# Mutating an antibody Fv against a TfoX N-terminal domain-containing protein

The target was a TfoX N-terminal domain-containing protein from Actinomycetes: MTPDDLFDAIADELASTGVTTGAMFGKRSLHAHGKAVACLKDHELAFRLGRDTPAHHDALQLPGAHLFDPSGKGRPFKDWVAVPDAHAAAWPELAETARDTA

The starting antibody Fv was: VH: QVQLVQSGAEVKKPGSSVKVSCKASGYSVFMRPLSWVRQAPGQGLEWIGGIITVYNTYNYNAKFQGRVTITVDKSTTTAYMELSSLRSEDTAVYFCARARFMFIFYVLTVWGQGTTVTVSS VL: DIQMTQSPSSLSASVGDRVTITCKASQSQGTATAWYQQKPGKAPKFLIYAASRLQSGVPDRFSGSGSGTDFTLTISSLQPEDFATYFCQQNENGIITFGQGTKLEIK

This is the structural model for those sequences.
């Protein structure tokens, strides 16, 4: 499955819980409680996990994961972790966690 | 909340096959990993195999390879484990379990109630 | 393939005792272990992940520690409901391995 296919599947699974799709800087995003909680960029899905949470710490331990830096200018979003599609099996749970953190 | 409800007890003869079902609620067996584990009477836990459906990946304990097939029906949110060429030592309680990637860990967080399979002549 | 060896295989103890169960991996695991409790006739119950992180609802008397190859589960003050069999678990490349179990019995 492509990153876009996985994004669609996650959005469909979480729709009954009030999660919606939208855009964030021209990228596809998931929204909960009116806030963006995930953002699809290239082959990464970034999640708003909160910088002092176990989920944030654990997500950063995944190989290739890093703080989300959508501009590429070395000013990452501290609360957001970008997770490569090599770890896409973790994306649904991270999306739920981001929803619940919002 | 996640619940896994398994099919009822089975009595089978040696050489036959058994197919145990595991119906999920609150849990997408298509999107989320799932494992099967068995426990013979008085014995420990033995992992049979698991599926990571997002990656179309099926992993089996080498002990069971060639005799076990794990499948998923997305439309009914039901996973199945089929074990063929049954022997008396396959007598056990068979569990399905929700597997979670808690990041660098693959853990079994929610378990079905178990299905007793008895293999006897 | 990683092998997990639990010690002891069985243990007799009294209510109020501090008990320790160990699990040794044949290869280094970092903190990639989990612990389960199982009572007779029941499915296992998930207790601890990442060697030391308690699942929600697990009493504080349970703790886990270790990294690399040596891991422990400790119950600081044993309660009647804690008499059960305990299993450690690890995974590698999508393969799950359990320790053989430790049966904790009332003395």

Numbering runs sequentially along each chain and follows no antibody scheme. Binder residues are marked VH or VL, and all others belong to the target. Every structure and binding effect here was computed rather than measured, and any could be mistaken.

The site was mostly helical, with nonpolar residues such as L6, A9, A89, A90 and P92 alongside the acidic E13, D58, E93 and E96. VH M31, VH V54, VH Y55 and VH F101 covered much of the nonpolar surface. VH R32 formed salt bridges with E13 and E96, VH R100 with E93, and VL R53 with D58. Each step mutated the best design so far, called the template, and was compared with it.

Step 1. The first mutations were VH S28N + VH Y55L. The CDR-H1 serine had rested against E13, while the CDR-H2 tyrosine had hydrogen-bonded to the backbone from A86 to A89. Swapping in the pair gave a stronger predicted binder, which became the template. The asparagine added a hydrogen bond to E13, and the leucine traded the backbone bonds for nonpolar contact with L6 while staying against A88 and A89. Either change could have supplied the gain.

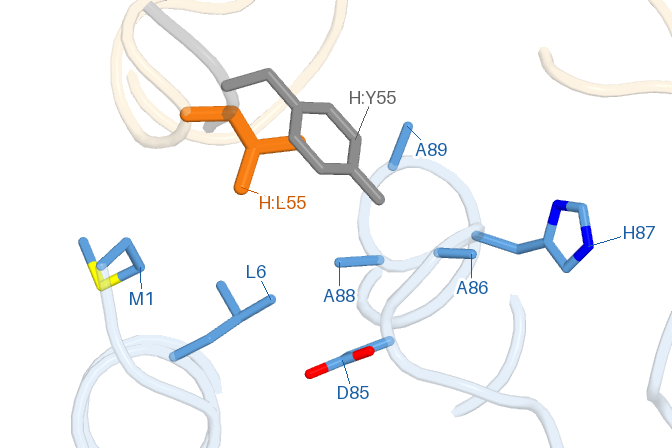
VH Y55L is shown near M1, L6 and D85 to A89, with the old side chain gray, the new one orange and target residues blue. In every panel, a dashed line is a polar contact in that particular model; the text counts only contacts that most of the models share.

Step 2. VH V54I enlarged a CDR-H2 valine that had touched L6. The verdict on this variant was about the same predicted binding, so the template stayed. The isoleucine met A9 instead, and one small nonpolar contact probably made up for another.

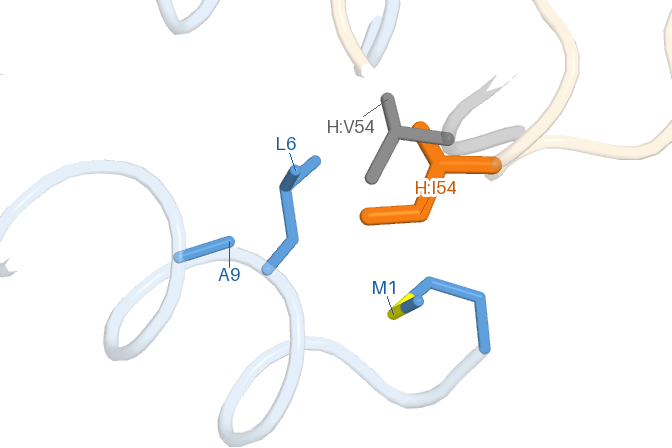
VH V54I is shown with M1, L6 and A9.

Step 3. VH M31W + VH V54D replaced the methionine lying across A9, I10, E13 and P92 and the valine beside L6. Introduced together, they were a large setback for predicted binding and were dropped. The binder shifted, putting the tryptophan against M1, L6, A9 and P92 and the aspartate against A86, and VH N28 lost its hold on E13. The ring may have been too bulky, or the charge poorly suited to nonpolar surroundings.

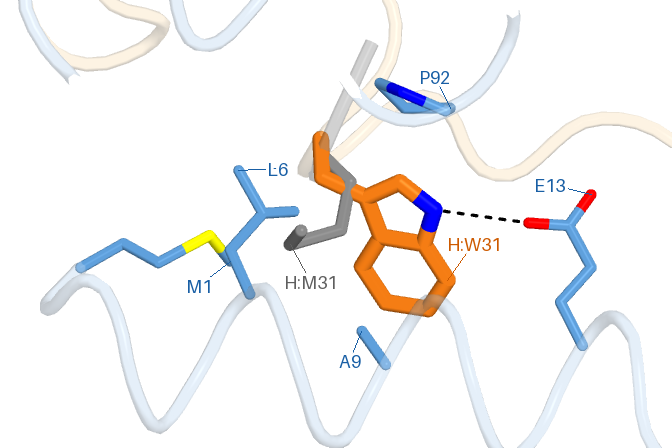
VH M31W is shown with M1, L6, A9, E13 and P92, with the old binder overlaid on the new pose.

Step 4. VH L55N + VH I104L changed the leucine against L6, A88 and A89 and a CDR-H3 isoleucine against Q61 and L62. With both made, recognition of the target was predicted to deteriorate sharply, and neither was kept. VH L104 retained both neighbors, but VH N55 only grazed A89, and the hydrogen bond from VH N28 to E13 disappeared. Lost nonpolar packing at VH 55 was a plausible cause, though it was not tested alone.

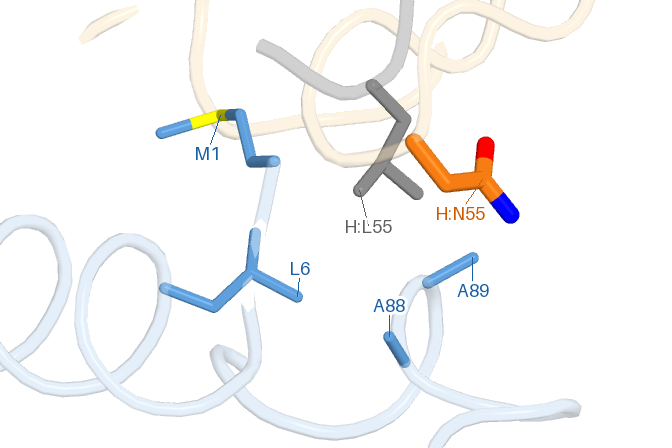
VH L55N is shown with M1, L6, A88 and A89.

Step 5. VH M31L replaced the CDR-H1 methionine that touched A9, I10, E13 and P92. In the model, this variant engaged the target about as strongly as the template, which was retained. Leucine reached the same residues, suggesting that a nonpolar side chain of similar size could do the same job.

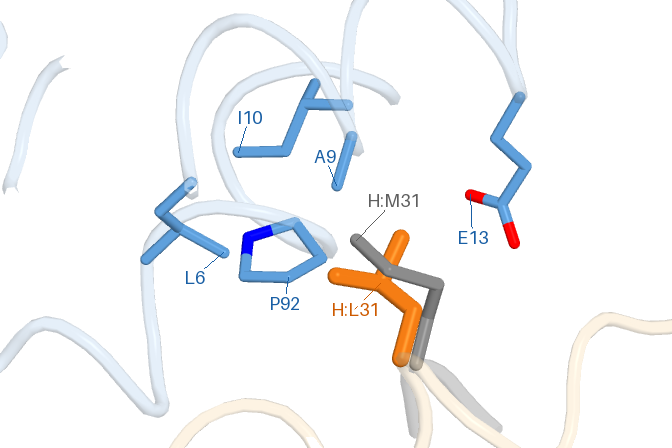
VH M31L is shown among L6, A9, I10, E13 and P92.

Step 6. VH V54L + VL R53Y altered the valine on L6 and the CDR-L2 arginine paired with D58. Swapping them in left a weaker predicted binder, which was set aside. The leucine moved to A9 and P92, and the tyrosine only brushed H57. VH M31 slid from A9 and I10 to L14 and E96, and VH R32 lost its salt bridge to E13. This rearrangement may have been costly, so the missing bridge to D58 could not simply be blamed.

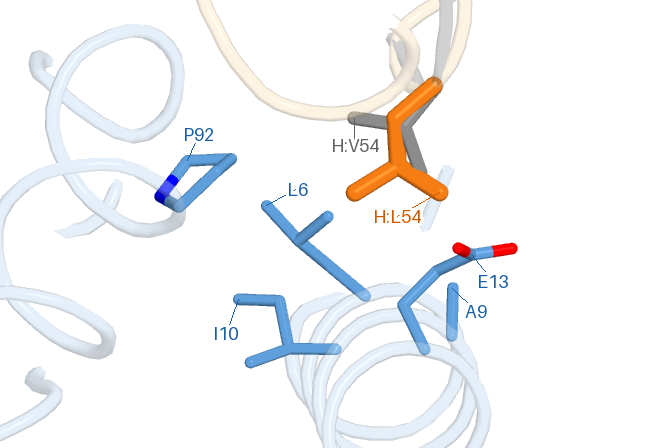
VH V54L is shown with L6, A9, I10, E13 and P92, with the old binder overlaid on the new pose.

Step 7. VH F30V + VH F101Y changed two phenylalanines. The first had no lasting target contact, while the second, in CDR-H3, lay against L62 and A90 and made a backbone hydrogen bond to E93. The upshot was better predicted binding, and this variant became the template. The tyrosine kept L62 and A90, added A89 and hydrogen-bonded to H87, while the valine reached E13. A hydroxyl that adds a bond while preserving ring packing was an attractive explanation, but the valine may also have contributed.

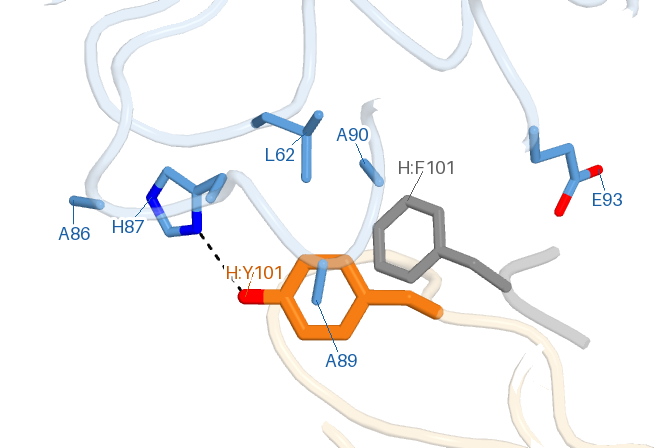
VH F101Y is shown with L62, A86, H87, A89, A90 and E93.

Step 8. VH L108M + VL R53S replaced a CDR-H3 leucine with no persistent target contact and the arginine bridged to D58. Introduced into the template, the pair was an improvement for predicted binding and was carried forward. Neither new residue held a steady contact, so the contacts did not explain the gain. The salt bridge to D58 appeared dispensable.

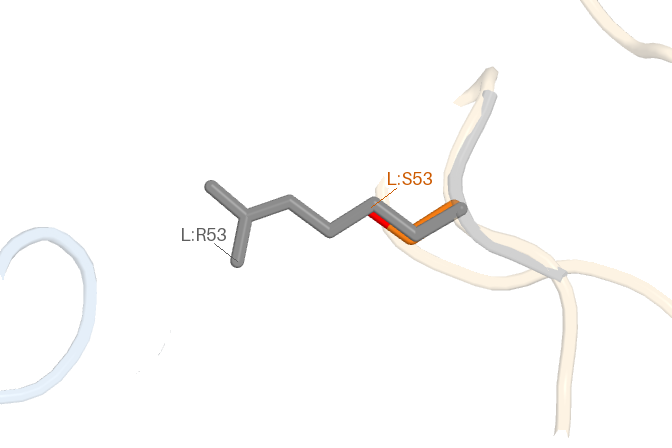
VL R53S is shown with the old binder overlaid on the new pose and no target residue near enough to draw.

Step 9. VH Y101W + VH F103V changed the tyrosine on H87, A89 and A90 and a phenylalanine then touching P63 and H87. Once they were made, modelled recognition deteriorated greatly, and the template stood. In a shifted pose, the tryptophan touched L62 and A90 without bonding to H87, and the valine met D58. Losing that hydrogen bond, losing the ring at VH 103, or both could have been responsible.

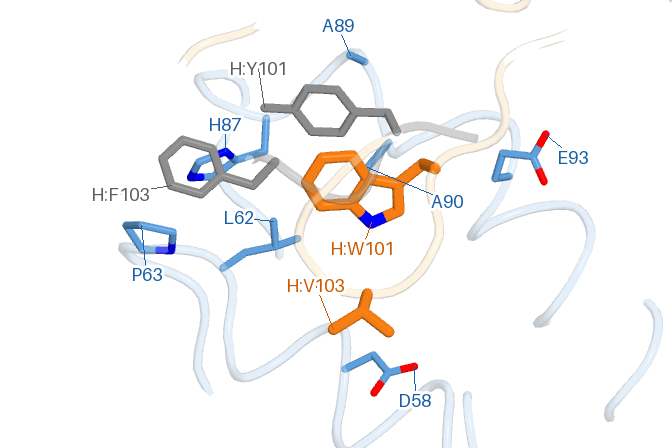
VH Y101W + VH F103V is shown with D58, L62, P63, H87, A89, A90 and E93.

Step 10. VH R100Y replaced the CDR-H3 arginine that lay against E93 and formed a salt bridge with it. This variant was predicted to engage the target far less strongly than the template and was discarded. The tyrosine still touched E93 but made no polar bond to it. A bulky ring probably covered the carboxylate without compensating for the water it displaced.

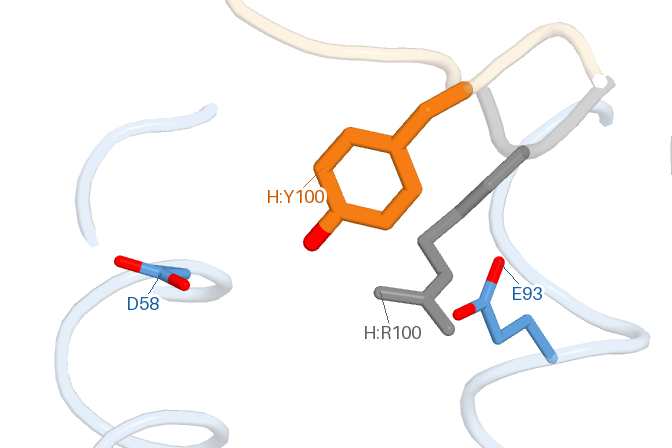
VH R100Y is shown with D58 and E93.

Step 11. VH I52N + VL Y49R changed a CDR-H2 isoleucine that skimmed A89 and a framework tyrosine that skimmed D58. With these swapped in, the design ended up a much weaker predicted binder and was not kept. The arginine formed a salt bridge with D58, but the asparagine had no stable contact and VH M31 left P92. The isoleucine may have supported the loops, or the exposed bridge may have been worth little.

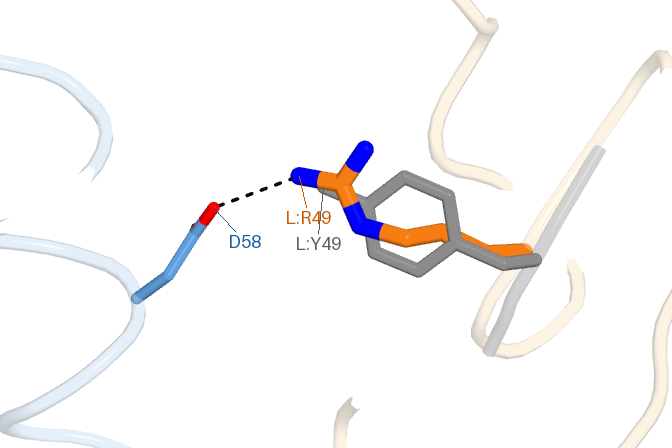
VL Y49R is shown with D58, with the old binder overlaid on the new pose.

Step 12. VH M31L + VL A32N replaced the methionine, now on L6, A9, I10 and P92, and a CDR-L1 alanine with no regular target contact. The result was far worse predicted binding, leaving the template unchanged. The leucine touched A9, I10, E13 and P92, and the asparagine found no steady partner, so the contacts offered little explanation. The neutral result of step 5 cast suspicion on VL A32N, although the template had changed since then.

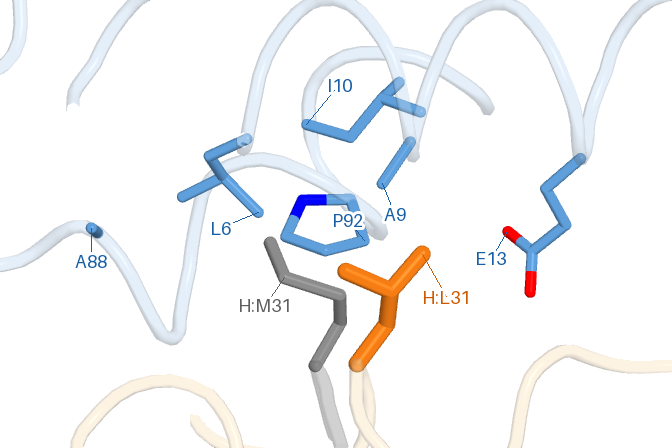
VH M31L is shown with L6, A9, I10, E13, A88 and P92.

Step 13. VH R32K + VH P33W altered neighbors in CDR-H1. The arginine had bridged E13, E93 and E96 and touched P92, while the proline had just reached A89. Introduced together, they were roughly neutral for predicted binding and were not adopted. The lysine touched E93 and bridged only E96, and the tryptophan hardly met A89. New contacts from VH I52 to P92 and VH V54 to I10 may have offset the lost bridges.

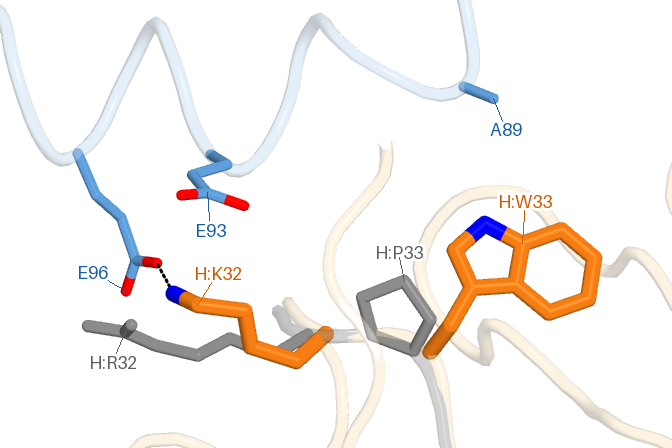
VH R32K + VH P33W is shown with A89, E93 and E96, with the old binder overlaid on the new pose.

Step 14. VH R100S replaced the arginine salt-bridged to E93. With this mutation made, recognition was predicted to improve, and the variant became the template. The serine hydrogen-bonded to E93 and the pose shifted. VH Y101 gained a backbone hydrogen bond to E93, VH M102 reached D58, and VH V54 reached A88. Read alongside step 10, this suggested that the position needed a polar bond to E93 more than a positive charge, and that a small donor let the loop settle better.

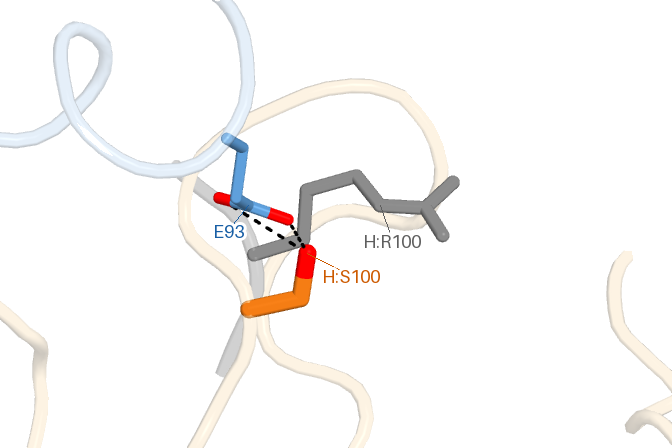
VH R100S is shown with E93.

Step 15. VH Y27K + VH S100N changed a CDR-H1 tyrosine resting on E13 and the serine bonded to E93. The variant engaged the target far less strongly than the template in the model and was rejected. The binder moved, the lysine made no lasting contact, and the asparagine touched E93 without a hydrogen bond. VH N28 also lost its backbone bond to E13. A looser hold on either glutamate could have explained the drop.

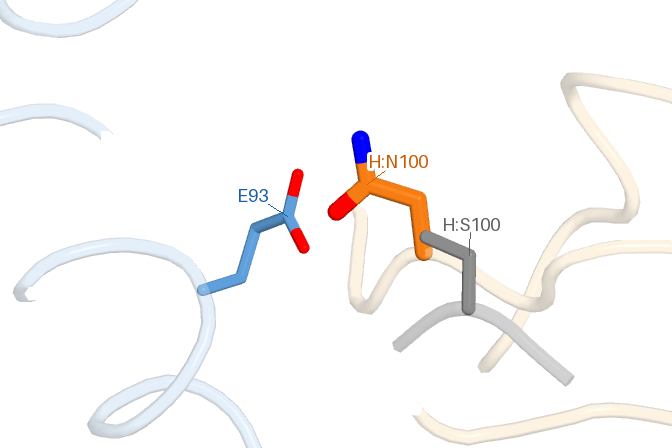
VH S100N is shown with E93.

Step 16. VH N28S + VH Y101W replaced the asparagine with a backbone hydrogen bond to E13 and the tyrosine bonded to H87. Swapping in both produced a much weaker predicted binder, so the template remained. The pose shifted, and the serine only grazed E13 and E96. The tryptophan kept A89, A90 and the backbone bond to E93 but lost the bond to H87. As in step 9, this pointed toward the tyrosine hydroxyl, although tryptophan was never tried alone.

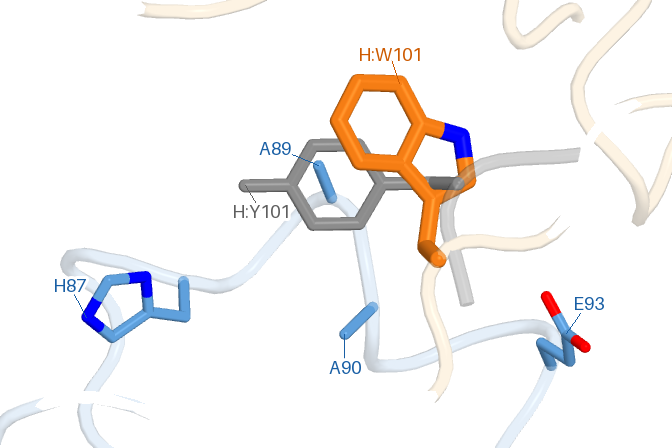
VH Y101W is shown with H87, A89, A90 and E93.

Step 17. VH M102V replaced a CDR-H3 methionine that touched D58, L62, A90, E93 and L94 and made a backbone hydrogen bond to E93. The verdict was about the same predicted binding, and the methionine stayed. The valine held no steady contact, and the binder shifted, bringing VH V30 and VH M31 against E13. The contacts did not readily explain why losing so much packing cost so little.

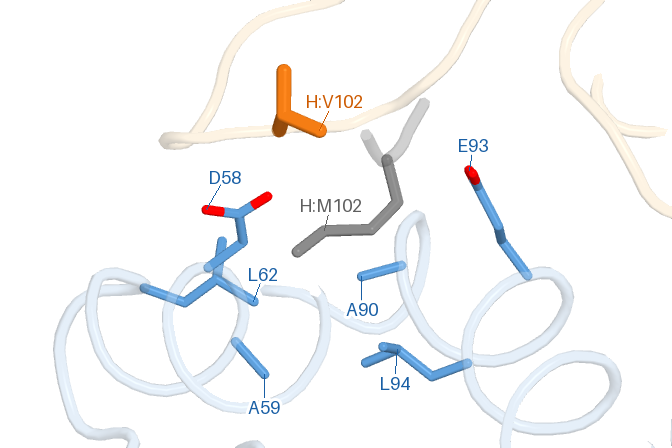
VH M102V is shown with D58, A59, L62, A90, E93 and L94.

The best design was the template from step 14, predicted to bind far better than the start. It carried VH S28N + VH F30V + VH Y55L + VH R100S + VH F101Y + VH L108M + VL R53S.

Its sequence was: VH: QVQLVQSGAEVKKPGSSVKVSCKASGYNVVMRPLSWVRQAPGQGLEWIGGIITVLNTYNYNAKFQGRVTITVDKSTTTAYMELSSLRSEDTAVYFCARASYMFIFYVMTVWGQGTTVTVSS VL: DIQMTQSPSSLSASVGDRVTITCKASQSQGTATAWYQQKPGKAPKFLIYAASSLQSGVPDRFSGSGSGTDFTLTISSLQPEDFATYFCQQNENGIITFGQGTKLEIK

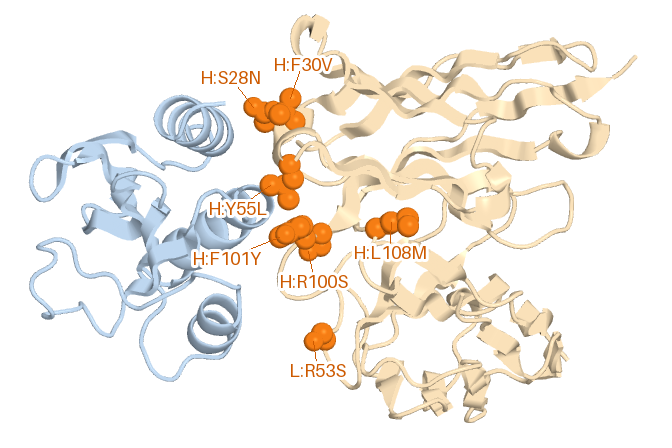
The final complex is shown with the target pale blue, the binder pale orange and the side chains that differ from the start as orange spheres.

The predictions favored an interface carried by VH. In CDR-H3, they preferred a small hydrogen-bond donor at VH 100 facing E93, the only gain traced to a single mutation. Beside it they favored tyrosine at VH 101, bonding to H87 and covering A89 and A90. VH M102 and VH F103 lay against D58 and L94, although the methionine was replaceable by valine.

In CDR-H1, the favored design placed VH Y27 and VH N28 at E13, a medium-sized nonpolar residue at VH 31 over A9, I10 and P92, and a positive charge at VH 32 near E96. In CDR-H2, it used aliphatic side chains, valine at VH 54 and leucine at VH 55, around A88 and A89. A salt bridge from VL to D58 was not needed.

The clearest thing to avoid was tyrosine at VH 100. With less certainty, because they came in pairs, the predictions also disfavored tryptophan at VH 31 or VH 101, polar or charged replacements at VH 52, VH 54 and VH 55, and removal of the rings at VH 27 and VH 103.